Student: The target is a B30.2/SPRY domain-containing protein from Archelosauria: MAAQRLEVLSGRFVPQQRRFSSKDPLRRAASAPEPEAGWSLQTPYPPLAAHLLAVLRGSDSLRGYPKMKVYREKEDVILDPDTAHPSLTLSKDRRSMTATNTRLALANDPGRFDIYSCVLGSDGYTSGTHYWDVEVAGTGGWALGVTRESASRKGWFNFSPEQGTWAIQLSMGQYREVTAEWSPLDPPQGPSKIRVYLDYEGGVVCFYDADTMARIHTFTSSFKGKIYPFFWVWSVGTSLRLCPPATLQ

The starting nanobody is: QVQLVESGGGLVQPGGSLRLSCAASGFTFDEYGMTWVRQAPGKGPEWIATILSTGTTTYADSTKGRFTISRDNAKNTLYLQMTSLKPEDTALYYCARGLGNGAPVFEYDYRGPGTQVTVSS

In silico complex, binder last:
Amino acid sequence: MAAQRLEVLSGRFVPQQRRFSSKDPLRRAASAPEPEAGWSLQTPYPPLAAHLLAVLRGSDSLRGYPKMKVYREKEDVILDPDTAHPSLTLSKDRRSMTATNTRLALANDPGRFDIYSCVLGSDGYTSGTHYWDVEVAGTGGWALGVTRESASRKGWFNFSPEQGTWAIQLSMGQYREVTAEWSPLDPPQGPSKIRVYLDYEGGVVCFYDADTMARIHTFTSSFKGKIYPFFWVWSVGTSLRLCPPATLQ
Amino acid sequence: QVQLVESGGGLVQPGGSLRLSCAASGFTFDEYGMTWVRQAPGKGPEWIATILSTGTTTYADSTKGRFTISRDNAKNTLYLQMTSLKPEDTALYYCARGLGNGAPVFEYDYRGPGTQVTVSS
Repeated sequence: MAAQRLEVLSGRFVPQQRRFSSKDPLRRAASAPEPEAGWSLQTPYPPLAAHLLAVLRGSDSLRGYPKMKVYREKEDVILDPDTAHPSLTLSKDRRSMTATNTRLALANDPGRFDIYSCVLGSDGYTSGTHYWDVEVAGTGGWALGVTRESASRKGWFNFSPEQGTWAIQLSMGQYREVTAEWSPLDPPQGPSKIRVYLDYEGGVVCFYDADTMARIHTFTSSFKGKIYPFFWVWSVGTSLRLCPPATLQ
Repeated sequence: QVQLVESGGGLVQPGGSLRLSCAASGFTFDEYGMTWVRQAPGKGPEWIATILSTGTTTYADSTKGRFTISRDNAKNTLYLQMTSLKPEDTALYYCARGLGNGAPVFEYDYRGPGTQVTVSS
């Protein structure tokens, strides 16, 4: 007998009718800038991007573009253990998080998640463009993206862009956006590494397969306040790992 | 195999009380959040309450204050104490296993066959 999946809350999901709509107003973010294959918008400013592009155009045609694997401004995201739910184990280098069945005896500090097994990056952003890569594996039990500083961390609540979190998830083999609709995503092949790209002023969070640069999903929003890298891992034994910049390996 | 078996349903008058039980086996019970869900005839499933292995609880608005979810990890048993029952509480009540203690709320991977609760005036 197959396990039944029941999506409830606020009447948004009816088991016999899943609500899939590409015309949802919150999902009409197709105007966001999209990196070309082998191209990258990893620079934080148009002047820096223009400077880099000018160097690459000096090689003529597109052979000097991202096809040369030039990555600028990849963030060295380090996890903040003071935000981590007690059932997450973080690696010593603060780049890996693993869901466990053992709760650490941690104080319930104001900034710590106490219900959902989440953790944040140590640095938040109020401007510019940023990206980081996350190694992912298996059939899921995780979500990743960004959240605003003022978003809830305590008690029972829902994650969504309206609540200040922009994320995608993999649960029981199915990719979904983390929204009120829980709409499925269908990346061409299950990515082993996901790139999260934040354009603060542009109001865009994009997700890519980091190996192919195929786009997985895009959110558009008006960001306010500080925006943090966001991670959520709940299947016991499941891990996510942040990929450091090449200059730090 | 994961098994969940509900009991304690029955016929009760409005204003009455019932206590539902769910016997769990085939998994490490205290590693999972547990949930009660009900389904009235011709309606979709309705979430009632969730309890984490730590004892932390949350309730649907329709049943808050009248229903109490609890668990006994030593006996691998989940409970739902229902009071002040109304005709609209008539449904098949299911015990369901969550995906993990820190998982998205209201998702589950297994449920039992359910126990019928009928509240008739």

Where do they meet?

Tutor: Mostly on target loops. The binder's CDR3 lies against target Ser117, Trp232 and Trp234, CDR2 against Trp156, and CDR1 against Asn101. Numbering runs sequentially along each chain, not by an antibody scheme. All structures and outcomes here are computed, not measured.

Student: Binder Phe106 and Tyr108 rest on target Leu9 and Leu6, respectively. What does F106L/Y108N do?

Tutor: Predicted binding is greatly reduced, and no reliable pose emerges. Losing aromatic surface may be responsible, but the swaps cannot be judged separately.

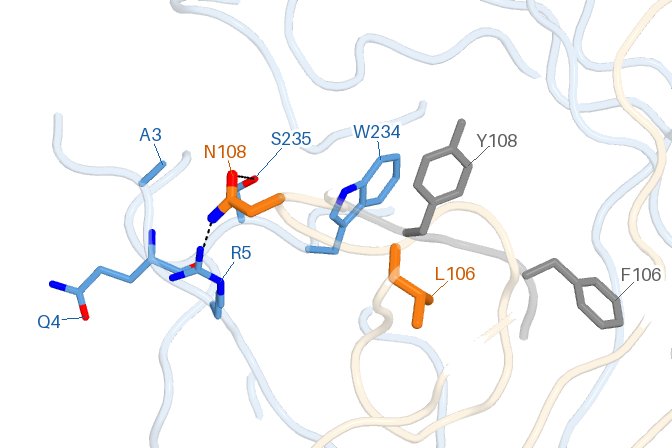
F106L/Y108N, with old side chains gray, new ones orange, and target residues, including Arg5 and Trp234, blue. These views use one predicted model apiece and draw its polar contacts as dashes; some don't hold up in repeat predictions, and the text doesn't count them.

Student: And T58A/P104R? Binder Thr58 touches target Trp156, while Pro104 sits among target Trp182, Trp232 and Trp234.

Tutor: That variant is far inferior by the score, and its placement is uncertain. A long, charged arginine probably fits poorly where a compact proline meets aromatic rings, though T58A may contribute.

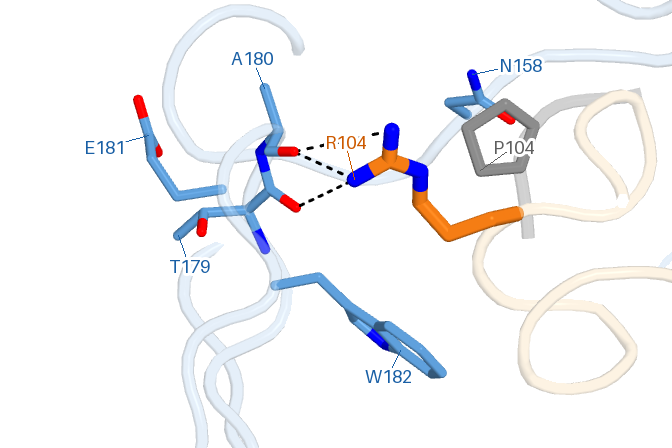
P104R with target Asn158, Glu181 and Trp182.

Student: Binder Asn101, in CDR3, only grazes target Ile115. What about N101D?

Tutor: Predicted binding is improved, making this the baseline. The pose shifts: binder Phe106 gains target Phe13, and binder Tyr110 leaves target Ala3. Asp101 itself still only grazes Ile115, so its contacts don't explain the gain.

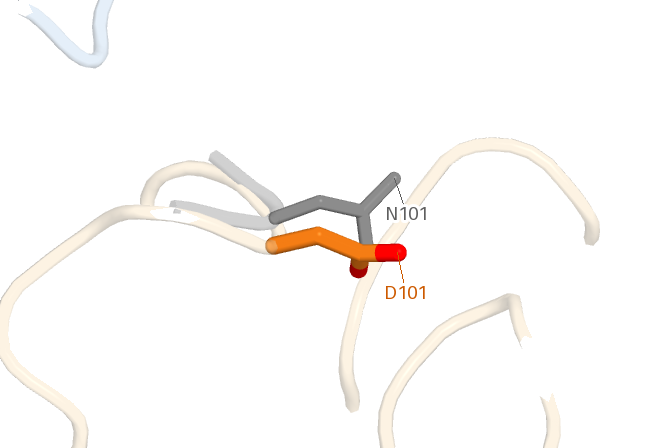
N101D, with no target residue near enough to draw.

Student: Binder Thr56 leans on target Trp156, and Leu99 on target Trp234. How does T56S/L99S fare?

Tutor: It is superior by the score, and both swaps carry forward. Ser56 hydrogen-bonds to Trp156, while Ser99 just brushes the target. In the shifted pose, binder Asp101 forms a salt bridge with target Arg103. Smaller side chains may let the loops settle, though neither swap earns sole credit.

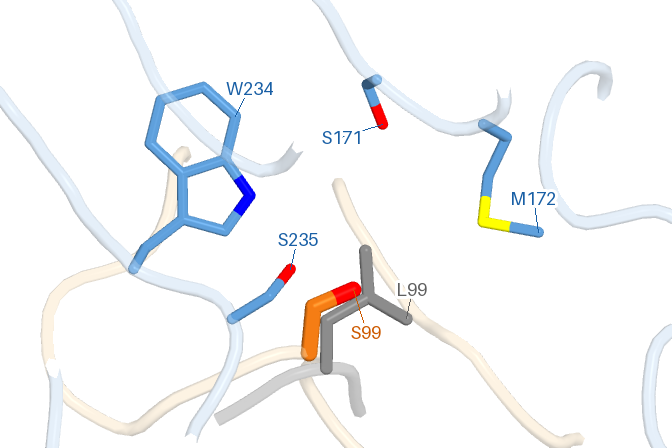
L99S with target Ser171, Met172, Trp234 and Ser235.

Student: What of S99L/Y108T? Binder Ser99 skims target Trp234 through Val236, and Tyr108 skims target Leu6 and Glu7.

Tutor: Predicted binding is reduced, so the baseline stays. Leu99 reaches target Trp182, but Thr108 has no stable partner, and binder Glu31 and Glu107 lose hydrogen bonds to target Asn101 and Trp234. Those losses may outweigh the new packing.

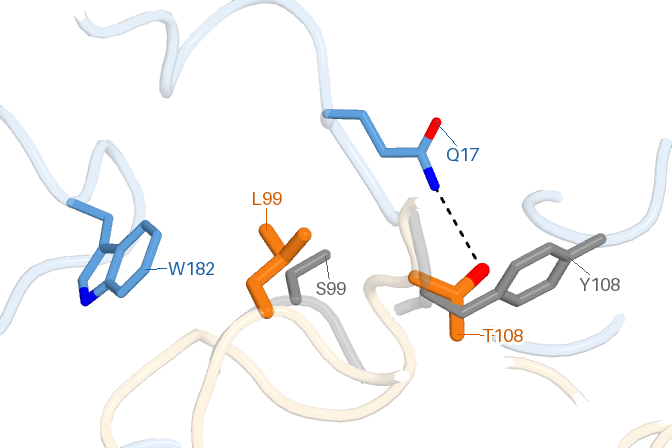
S99L/Y108T with target Gln17 and Trp182.

Student: Binder Leu52 contacts target Ile115 and Trp156, and Asp101 pairs with target Arg103. What happens with L52Y/D101Y?

Tutor: By the score, it is far inferior. The pose shifts, and Tyr52 keeps only Trp156. Tyr101 touches target His85 and hydrogen-bonds to Arg103, but a neutral ring probably cannot replace the charge pair. Bulk at position 52 could also hurt.

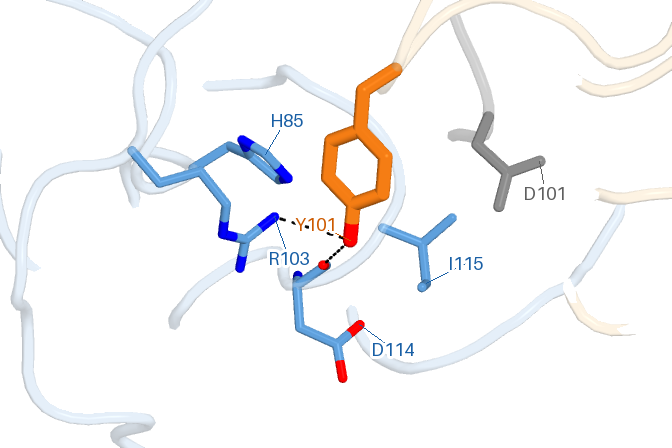
D101Y with target His85, Arg103, Asp114 and Ile115.

Student: S56Y/D101N changes that same aspartate, plus the serine bonded to target Trp156. The result?

Tutor: A large reduction in predicted binding. Tyr56 lies against target Ile115 instead, and binder Asn101 makes only glancing contacts. Losing the hydrogen bond and salt bridge together is a plausible cause.

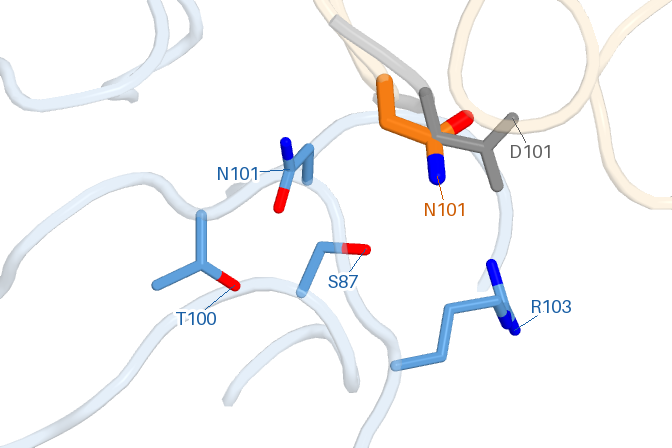
D101N with target Ser87, Thr100, Asn101 and Arg103.

Student: Binder Gly98 has no lasting target contact, while Phe106 touches target Phe13 and Trp182. How about G98L/F106H?

Tutor: Predicted binding is improved, and this becomes the baseline. His106 rests on target Val8, and Leu98 still lacks a steady contact. Binder Ser99 gains packing against target Ser235 and a backbone hydrogen bond with Val236, although binder Glu107 loses its bond to Trp234. The pair may help by reshaping CDR3.

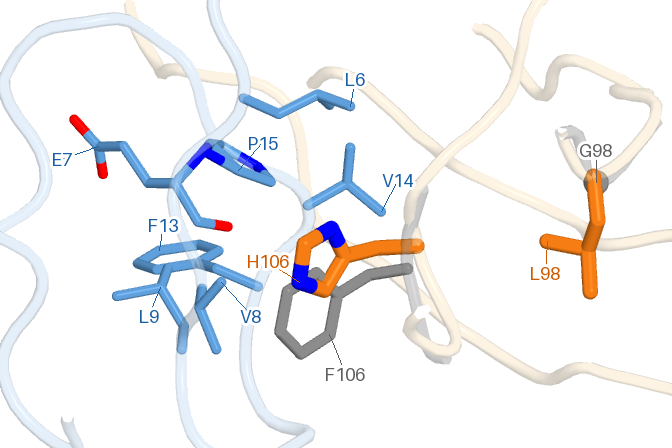
G98L/F106H with target Val8, Leu9, Phe13 and neighbours.

Student: In CDR1, Tyr32 lies against target Asn101 and Val236; binder Tyr108 hardly reaches target Leu6. What does Y32V/Y108S give?

Tutor: A variant far inferior by the score. The binder sits differently, and neither new residue holds a contact. The short side chains may lack the necessary reach.

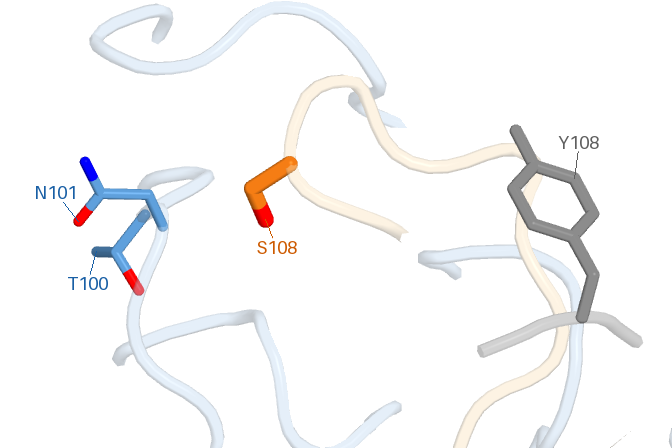
Y108S with target Thr100 and Asn101.

Student: And Y32R alone, replacing that ring against target Asn101 and Val236?

Tutor: Predicted binding is essentially unchanged, and the baseline keeps tyrosine. Arg32 lightly touches both partners, though binder Glu31 loses its hydrogen bond to Asn101. Arginine's long chain may partly substitute for the ring.

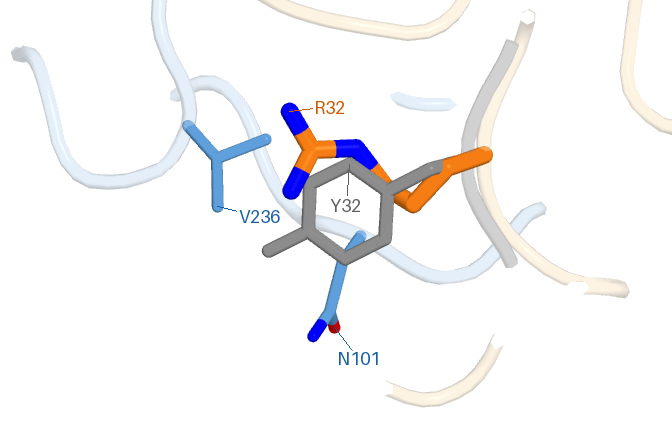
Y32R with target Asn101 and Val236.

Student: What if the same tyrosine becomes an acid, in Y32E?

Tutor: Predicted binding is sharply reduced. The pose changes, leaving Glu32 without a stable contact. Since arginine is tolerated, the trouble may be negative charge or shorter reach, rather than simply losing the ring.

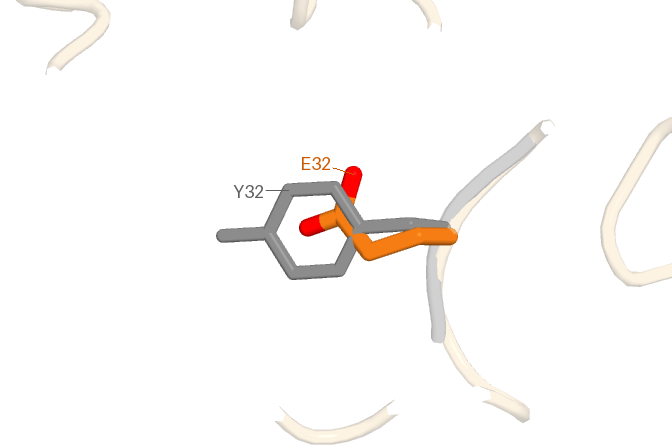
Y32E, with no target residue near enough to draw.

Student: Binder Ser56 bonds to target Trp156, and Gly102 uses its backbone to bond to target Ser117 and Trp232. How does S56T/G102A do?

Tutor: It is far inferior by the score, with no dependable pose. Earlier baselines accommodate Thr56, so suspicion falls on Ala102, whose methyl could crowd the backbone's close approach. The pairing leaves that unproven.

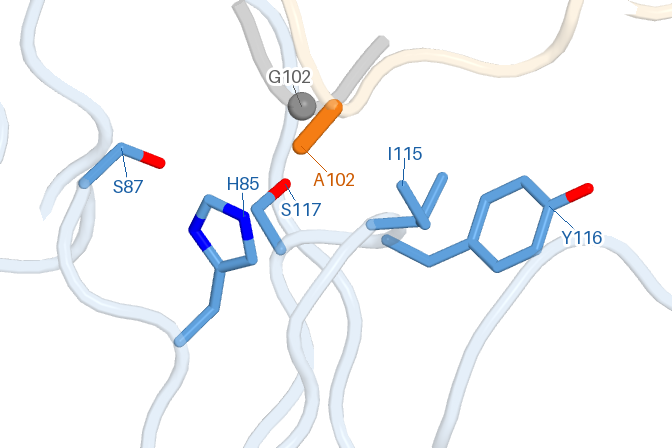
G102A with target Ile115, Tyr116 and Ser117.

Student: Consider A103E/P104L. Both binder residues contact target Trp234, and Pro104 also meets Trp232.

Tutor: Predicted binding is much reduced. In a different pose, Glu103 has no steady partner and Leu104 only brushes target Asp114. Adding charge and removing proline's rigidity probably spoil the fit against the tryptophans.

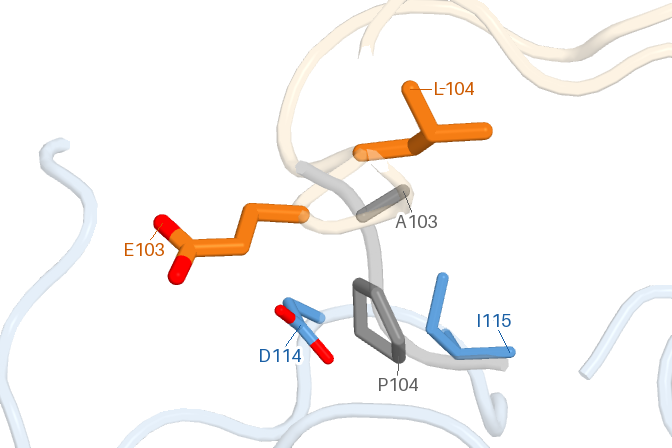
A103E/P104L with target Asp114 and Ile115.

Student: And G102V/A103M, replacing the glycine bonded to target Ser117 and Trp232 and the alanine on Trp234?

Tutor: The variant is far inferior by the score. The binder lies differently, with neither residue keeping a contact. This stretch seems to have little room for larger side chains.

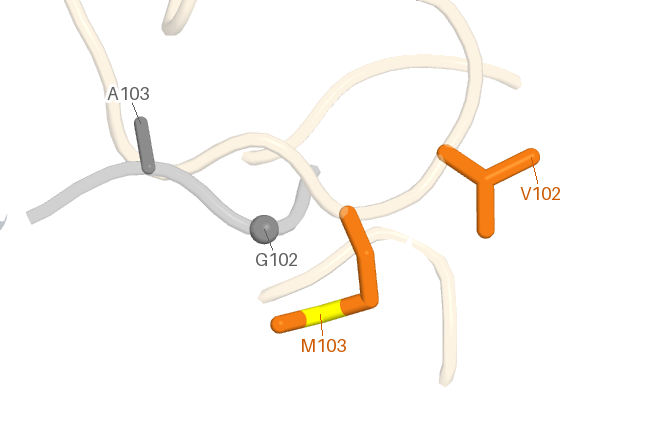
G102V/A103M, with no target residue near enough to draw.

Student: Which design is best overall?

Tutor: The one carrying T56S/G98L/L99S/N101D/F106H, which is far superior to the start by the score and has a confidently predicted interface: QVQLVESGGGLVQPGGSLRLSCAASGFTFDEYGMTWVRQAPGKGPEWIATILSTGSTTYADSTKGRFTISRDNAKNTLYLQMTSLKPEDTALYYCARLSGDGAPVHEYDYRGPGTQVTVSS

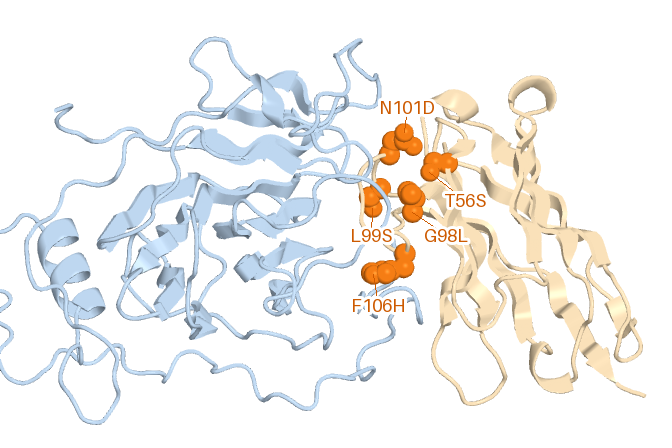
The final complex, with target pale blue, binder pale orange, and side chains differing from the start as orange spheres.

Student: So what does this target want from a binder?

Tutor: The predictions favor a compact CDR3 stretch: Gly102 for backbone bonds to target Ser117 and Trp232, then Ala103 and Pro104 against Trp234. They favor an acid at binder position 101, near target Arg103, and small serines at 56 and 99. Those serines, like Leu98 and His106, are supported only as a pair.

Around that core, the favored design has Leu52 against target Ile115 and Trp156, tyrosine at 32, where arginine is tolerated, and framework Pro45 and Trp47 covering target Phe13 through Pro15. The predictions disfavor bulky or charged replacements at binder positions 102 to 104, glutamate at 32, and variants that give up the salt bridge.